# Tuning a minibinder against a putative metal-dependent hydrolase

The target is a putative metal-dependent hydrolase from an Acidobacteriota bacterium.

Target sequence: MNPKQREEFISQIERFPAELEKTVGGLGEAQLESRYREGSWTVRQVVHHLADSHANAYIRMKMALTEDKPTIKPYDQDAWSELEDARKLPLGSSLDVLRGLHHRWTVLMRSMPAGAWSRRLIHPERGEMTLEEILEVYRNHGQKHLEHVRAALGK

Starting binder: RRLTRTERLVAELQRAAEEGASREEVGDLFLRRAFADFESGPHPLAREVRRLMRREGAAAAREYVRRHRDGLVEALAEEGFDRDVVRAYFEMLR

Backbone model:
Amino acid sequence: MNPKQREEFISQIERFPAELEKTVGGLGEAQLESRYREGSWTVRQVVHHLADSHANAYIRMKMALTEDKPTIKPYDQDAWSELEDARKLPLGSSLDVLRGLHHRWTVLMRSMPAGAWSRRLIHPERGEMTLEEILEVYRNHGQKHLEHVRAALGK
Amino acid sequence: RRLTRTERLVAELQRAAEEGASREEVGDLFLRRAFADFESGPHPLAREVRRLMRREGAAAAREYVRRHRDGLVEALAEEGFDRDVVRAYFEMLR
């Protein structure tokens, strides 16, 4: 990835919370409980998952910037999505988390010298990853979950 | 040009095979990588594979994939994996 492509991905991550808020703003309970497929997460669960997942990604990036190839702890995303705050809570707090988190995250990413993007972490299930791969993974992750939400809403 | 996530995964698995991983080890790597915490999405069949990997291990997950092959090909394809590649690696799990 060249610096221009990297900046484009950072900008997409920067814009993501507003794009999500626009997509899920004003939804009623029936819409929040809808699924793109029987048995999938609800729209509510996807939004809370995005906050949890991107908070983990932000922390993992800081660990890789401050430690030599740290091993990160994976989490049980399916079990987390069934906890009370993911299952039932209104979206506001997770939208607030994403807004603050993505600001700090993109400030951090824009501060990184070019060589720092080659720093690595070890995901016990996924393997060794560079921070450049993490950037691409989480830009894609946000966009895929927007697709899941839109599909559930018929948009 | 950057590689797709499918192309990157295939390159990783081919490298493992070149470094001496058995067919079974390559199949297990495919399962771990394709169903890692940010890869496989909220599809109910993918959720079940993740649960089996966590609770019961690779053998149980392999058996579930054998029983639900077409649905899991679709589950991963919805997340951007190439259907033909997924199908090929699922055949390796036999």
């Amino acid at each position: 990835m060249n610096p221009k492509q990297r900046e484009e991905f950072i900008s997409q991550i920067e814009r993501f919370p507003a794009e999500l808020e626009k997509t899920v703003g004003g939804l009623g309970e029936a819409q929040l409980e809808s699924r793109y497929r029987e048995g999938s997460w609800t729209v509510r669960q996807v939004v809370h998952h995005l906050a949890d997942s991107h908070a983990n990604a932000y922390i993992r990036m800081k660990m890789a910037l401050t430690e030599d190839k740290p091993t990160i702890k994976p989490y049980d995303q399916d079990a987390w999505s069934e906890l009370e705050d993911a299952r039932k809570l209104p979206l506001g707090s997770s939208l607030d988390v994403l807004r603050g988190l993505h600001h700090r995250w993109t400030v951090l990413m824009r501060s990184m010298p070019a060589g720092a993007w080659s720093r690595r972490l070890i995901h016990p299930e996924r393997g060794e990853m560079t921070l450049e791969e993490i950037l691409e993974v989480y830009r894609n992750h946000g966009q895929k979950h927007l697709e899941h939400v839109r599909a559930a809403l018929g948009k | 040009r950057r590689l797709t996530r499918t192309e990157r995964l295939v390159a990783e698995l081919q490298r493992a095979a070149e470094e001496g991983a058995s067919r079974e080890e390559v199949g297990d790597l495919f399962l771990r990588r394709a169903f890692a915490d940010f890869e496989s999405g909220p599809h109910p069949l993918a959720r079940e594979v993740r649960r089996l990997m966590r609770r019961e291990g690779a053998a149980a997950a392999r058996e579930y994939v054998r029983r639900h092959r077409d649905g899991l090909v679709e589950a991963l394809a919805e997340e951007g994996f190439d259907r033909d590649v997924v199908r090929a690696y699922f055949e390796m799990l036999r």

All structures here, and the effects of every substitution, are computed rather than measured.

## 1. Pro42Asp and Glu79Asp

Predicted binding is stronger with Pro42Asp, in the binder's central loop, and Glu79Asp, in helix 4. Pro42 lay against the target's Trp41, His145 and His148. Aspartate keeps the Trp41 contact and hydrogen-bonds to that residue's backbone and to His148, while the shortened residue 79 lets go of His148. The new polar anchor may explain the gain, though neither substitution is tested alone. This variant becomes the current lead.

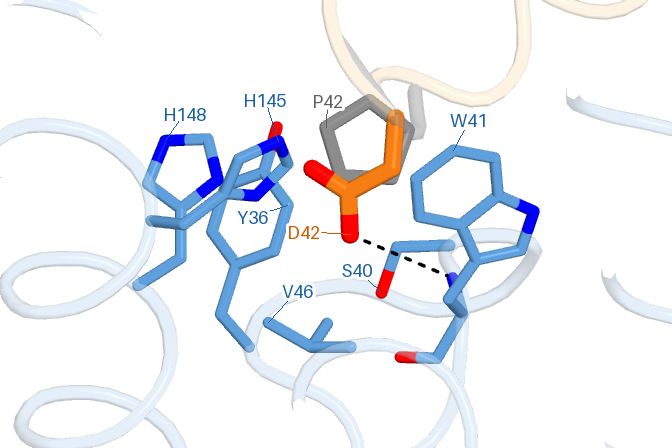
Pro42Asp near target Trp41, His145 and His148, with the old side chain gray, the new one orange and target residues blue. These views use one predicted model apiece and draw its polar contacts as dashes; the description keeps to bonds found in a majority of the models.

## 2. Glu39Val

Glu39Val, in the same loop, leaves computed binding essentially unchanged. Valine still rests against target Arg126 but cannot form glutamate's salt bridge, which appears dispensable in this setting. The current lead stays.

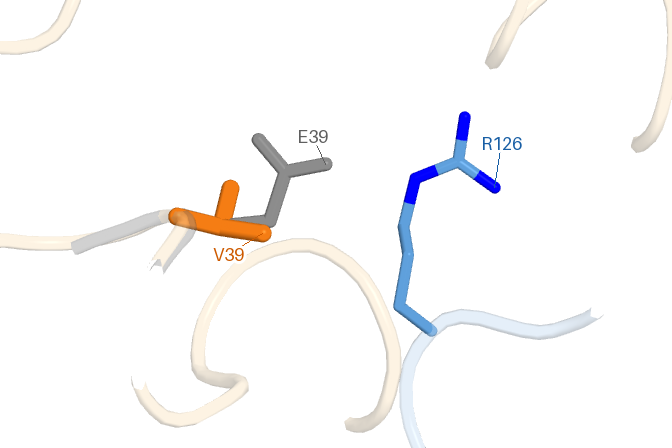
Glu39Val beside target Arg126.

## 3. Phe38Asp and Arg55Gln

Pairing Phe38Asp in the loop with Arg55Gln in helix 3 is expected to hurt. Phe38 sat among the target's His123, Arg126, Met129, Val137 and Tyr138. Aspartate trades that largely hydrophobic patch for polar bonds to target Arg60 and His123, and Gln55 gives up a salt bridge to target Asp76. Either loss could be responsible, and neither substitution is kept.

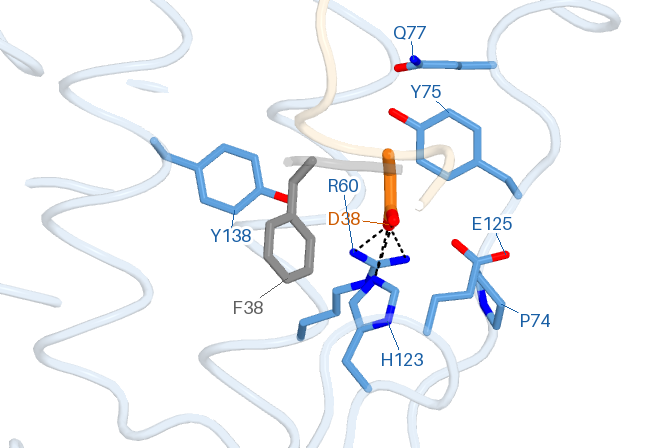
Phe38Asp with target Arg60, Tyr75, His123 and Tyr138.

## 4. Asp37His and Pro44Gln

With Asp37His in the loop and Pro44Gln at the start of helix 3, the modelled interaction gets much weaker. Asp37 formed a salt bridge with target Arg60 and hydrogen bonds with His123 and the Tyr75 backbone, while Pro44 nestled against target Arg37, Gly39 and Ser40. The variant cannot be placed reliably on the target, so there are no new contacts to interpret. It is dropped.

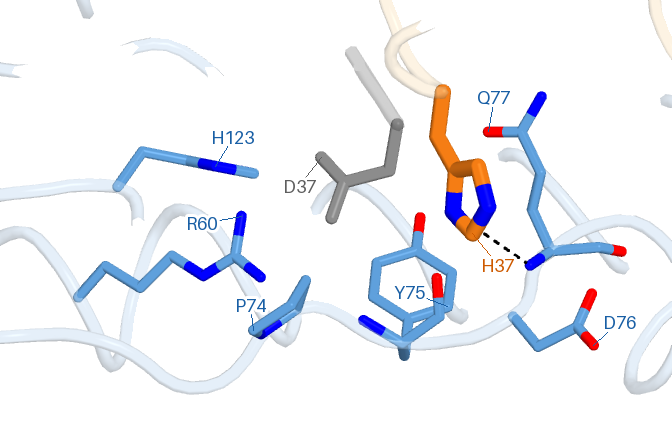
Asp37His near target Arg60, Tyr75 and His123.

## 5. Glu39His

Computed binding goes down with the loop substitution Glu39His. A hydrogen bond replaces the salt bridge to target Arg126, and binder Glu12 loses its own bridge to that arginine. Since valine was tolerated, the missing charge is an incomplete explanation; the ring may disturb its neighbors. Glu39 stays.

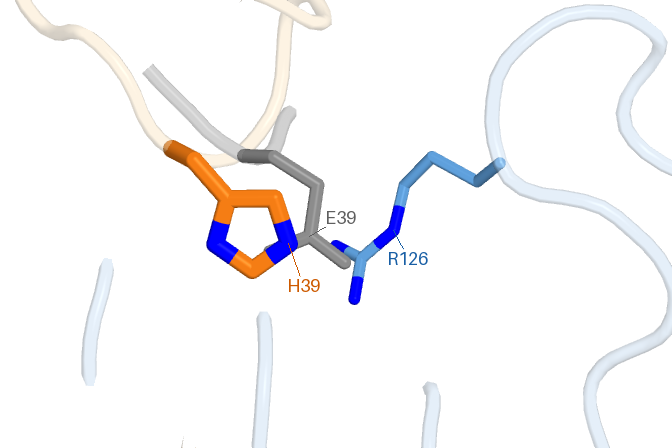
Glu39His beside target Arg126.

## 6. Phe38Tyr and Arg47Lys

Phe38Tyr in the loop and Arg47Lys in helix 3 are together expected to reduce affinity sharply. Tyrosine loses phenylalanine's contacts with target His123 and Tyr138. Lysine, though still positive, loses arginine's salt bridges to target Asp78 and Glu82 and its contact with Trp41. Even conservative swaps can alter reach and fit, and both are discarded.

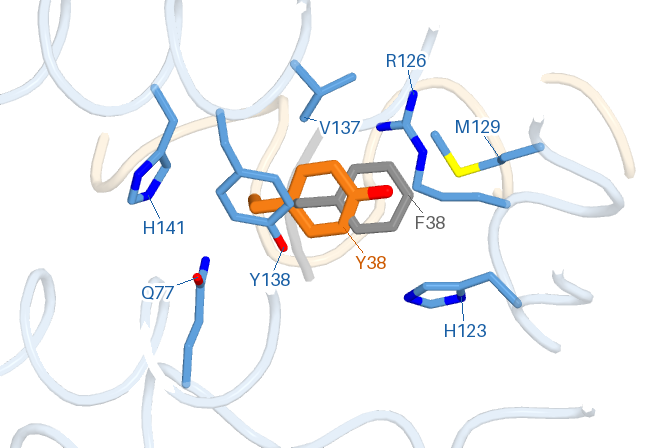
Phe38Tyr among target His123, Met129, Val137 and Tyr138.

## 7. Glu12Lys and Asp37His

Predicted binding is far weaker with Glu12Lys in helix 1 and Asp37His in the loop. Lysine puts a positive charge where glutamate paired with target Arg126. Histidine loses the bonds to target Arg60, Tyr75 and His123, merely leaning on Gln77. Two acid–arginine pairs vanish at once, so the blame cannot be divided. The current lead is unchanged.

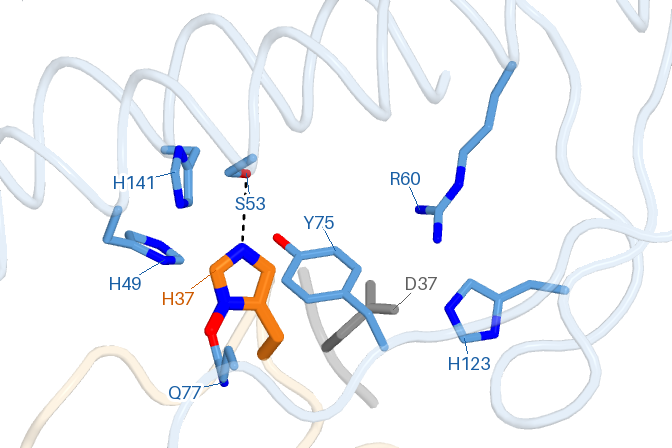
Asp37His with target Arg60, Tyr75, Gln77 and His123.

## 8. Arg5Asn and Asp37Glu

Arg5Asn in helix 1, combined with Asp37Glu in the loop, is expected to enhance affinity. Arg5 had no stable partner, whereas asparagine touches target Val137. Glutamate preserves the bonds to target Arg60, Tyr75 and His123 and adds contacts with Pro74 and Glu125, despite the latter's like charge. A longer acid may suit this site, although Asn5 could also contribute. Both carry forward in the new current lead.

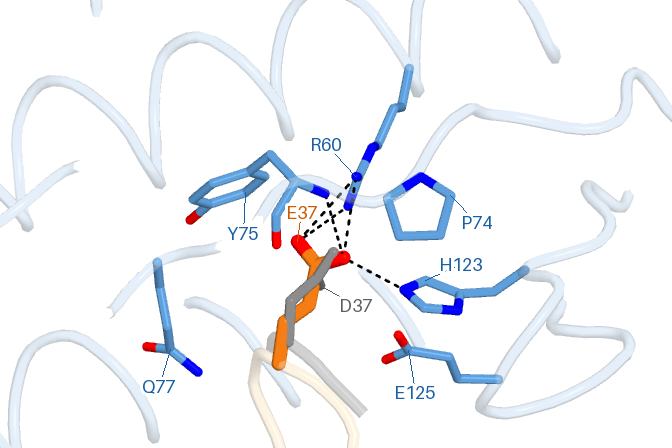
Asp37Glu among target Arg60, Pro74, Tyr75, His123 and Glu125.

## 9. Glu37His

Glu37His on its own makes computed binding fall steeply. The links to target Arg60, Tyr75 and His123 disappear, leaving this loop residue only a backbone hydrogen bond to Gln77. This isolates the cost of histidine and suggests the site needs a carboxylate. Glu37 is retained.

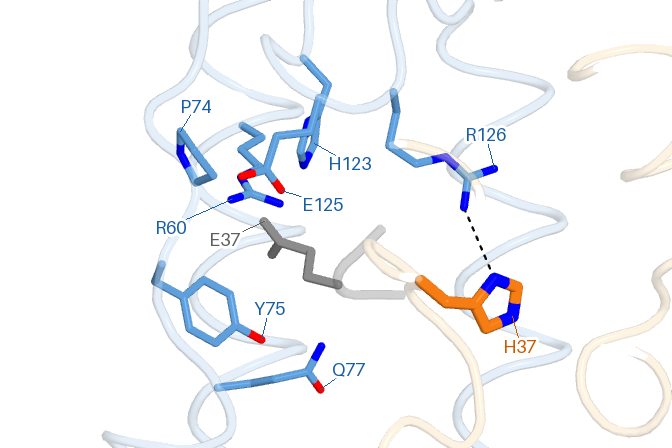
Glu37His near target Arg60, Tyr75, Gln77 and His123.

## 10. Phe38Pro

The modelled interaction gets stronger with Phe38Pro in the loop. Proline gives up the target's His123, Arg126 and Met129, keeps Val137 and Tyr138, and reaches His141. The binder's Glu37 and Glu39 gain backbone hydrogen bonds to target His123 and Lys144, respectively. Proline's rigid ring may shape the loop favorably while preserving nonpolar contact. This is now the current lead.

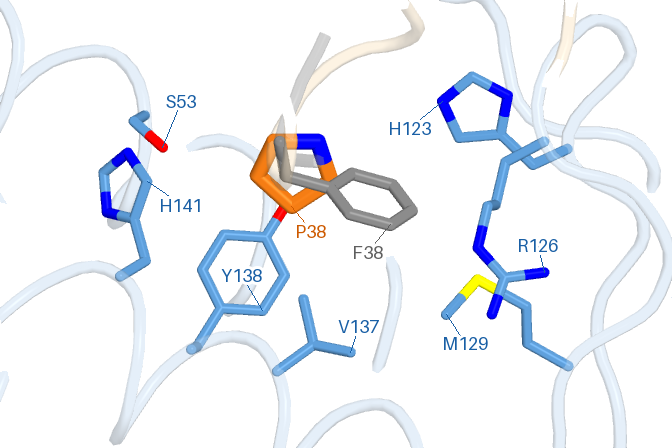
Phe38Pro with target Val137, Tyr138 and His141.

## 11. Glu39Val and Arg69Met

Glu39Val in the loop plus Arg69Met in helix 4 weakens predicted binding. Valine keeps the contacts with target Val137 and Lys144 but loses Arg126, as does binder Glu12. Residue 69 has no lasting target contact in either form. Valine was neutral earlier, so either the altered loop depends more on Glu39 or methionine acts indirectly. Neither is adopted.

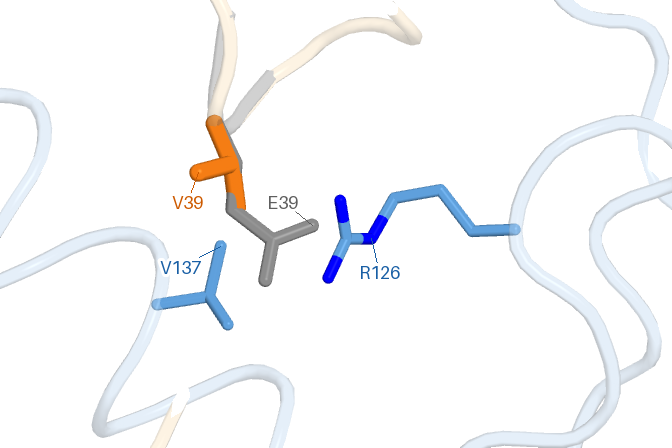
Glu39Val near target Arg126 and Val137.

## 12. Glu39Asp and Glu78Arg

The combination of Glu39Asp in the loop and Glu78Arg in helix 4 is expected to hurt. The shorter Asp39 still pairs with target Arg126 but no longer touches Val137. Arg78 forfeits the salt bridge to target Arg37 and meets His148, which loses its hydrogen bond to binder Asp42. The charge reversal is a plausible but unproven cause, and the current lead stands.

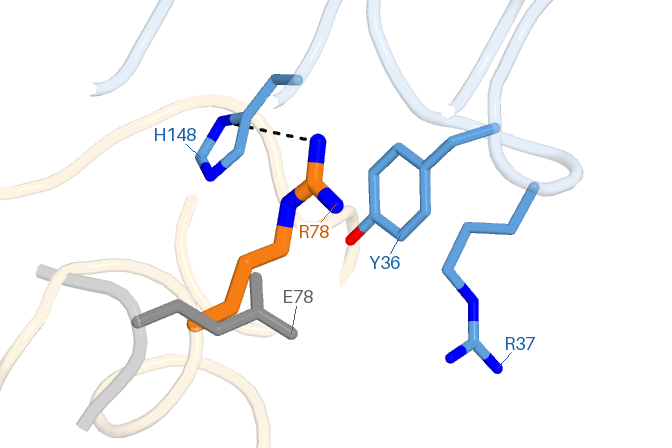
Glu78Arg with target Tyr36, Arg37 and His148.

## 13. Ala36Ile and Pro44Gly

Computed binding drops heavily with Ala36Ile in the loop and Pro44Gly in helix 3. Alanine touched target Glu125 and Arg126, while the bulkier isoleucine retains only Glu125. Glycine loses proline's fit against target Arg37, Gly39 and Ser40, just grazing Gly39. Crowding, added flexibility or both may be at work. The variant is set aside.

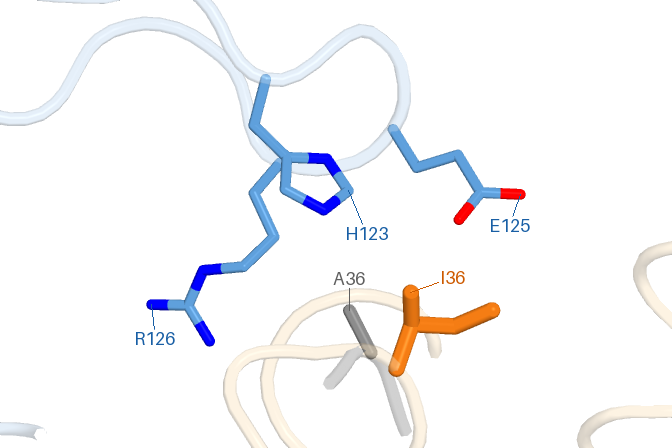
Ala36Ile beside target His123, Glu125 and Arg126.

## 14. Asp42Val and Glu78Tyr

Asp42Val in the loop, with Glu78Tyr in helix 4, is expected to reduce affinity greatly. Valine touches target Tyr36, Ser40 and Trp41 but cannot replace aspartate's hydrogen bonds to Trp41 and His148. Tyrosine reaches target His148 and Ala151 while surrendering the Arg37 salt bridge. Extra packing seems a poor exchange for these polar bonds, so both acids stay.

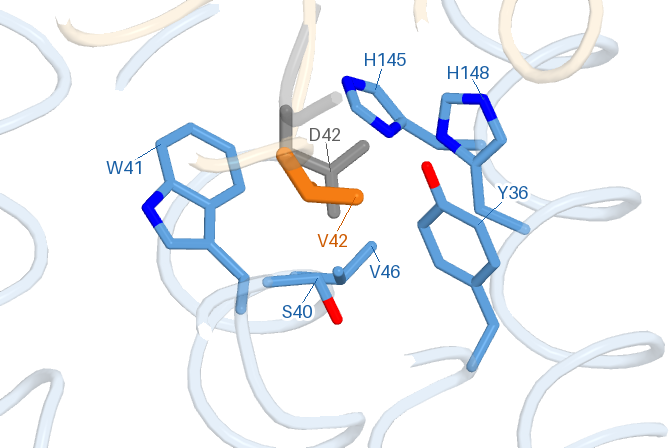
Asp42Val near target Tyr36, Ser40, Trp41 and His148.

## 15. Gly41Gln

Predicted binding is much weaker after Gly41Gln in the loop. Glycine only brushed target Lys144, and glutamine only brushes Gln77, so direct contacts explain little. Binder Ala36 and Pro38 lose touch with target Arg126 and His141, respectively, hinting that the loop needs a backbone shape that glycine permits. Gly41 remains.

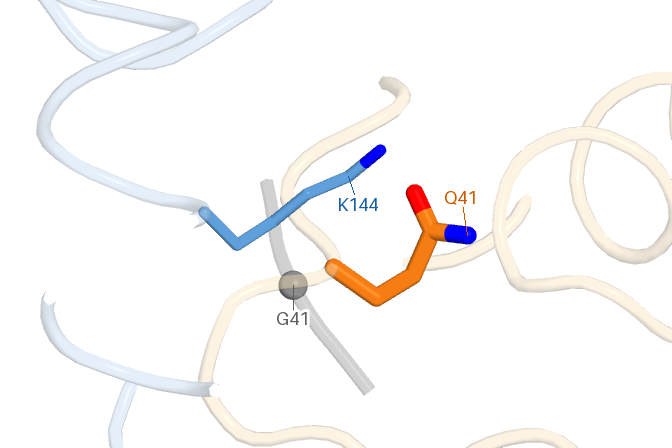
Gly41Gln near target Lys144.

## 16. Glu37Ser

The loop substitution Glu37Ser makes the modelled interaction weaker. Serine, short and uncharged, loses target Arg60, Tyr75 and His123 and rests against Arg126 instead. As with histidine, removing the carboxylate probably undoes an anchor. Glu37 is kept.

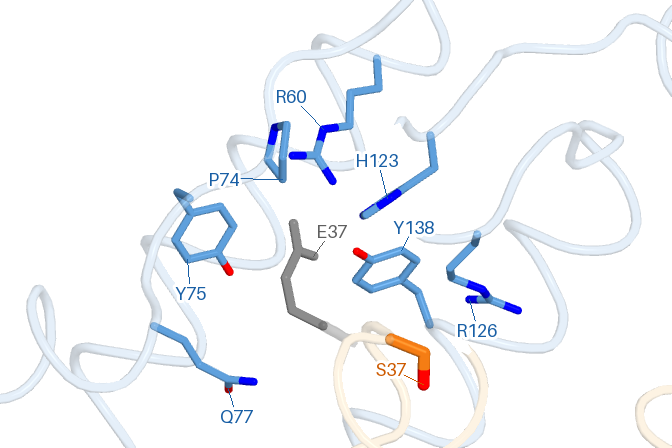
Glu37Ser with target Arg60, Tyr75, His123 and Arg126.

## What the predictions favor

The best design is variant 10, carrying Arg5Asn, Asp37Glu, Phe38Pro, Pro42Asp and Glu79Asp. Its interface is confidently modelled, and its predicted binding is far stronger than the starting binder's.

Final binder: RRLTNTERLVAELQRAAEEGASREEVGDLFLRRAFAEPESGDHPLAREVRRLMRREGAAAAREYVRRHRDGLVEALAEDGFDRDVVRAYFEMLR

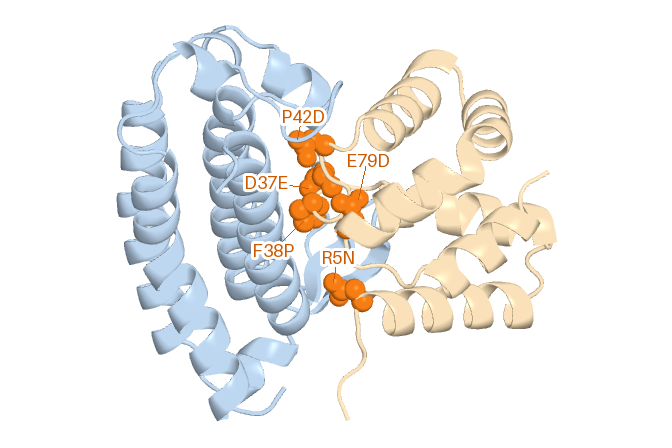
The final complex, with the target pale blue, the binder pale orange and side chains that differ from the start as orange spheres.

The predictions favor an acidic, precisely shaped central loop. The clearest evidence supports an acid at binder position 37, facing target Arg60 and His123; proline at 38, against target Val137, Tyr138 and His141; and glycine at 41. Binder Glu39 suits target Arg126, although valine was once tolerated there.

Paired substitutions give less certain support to binder Asp42 near target Trp41 and His148, acids at 12 and 78 opposite target Arg126 and Arg37, a small residue at 36, and proline at 44. Binder Arg47 bridges target Asp78 and Glu82, flanked by the untested Arg50 and Arg54 along the same acidic patch.

The models argue against histidine or serine at binder position 37, histidine at 39 and glutamine at 41, and more tentatively against reversing charges that face the target's arginines or trading polar anchors for bulk.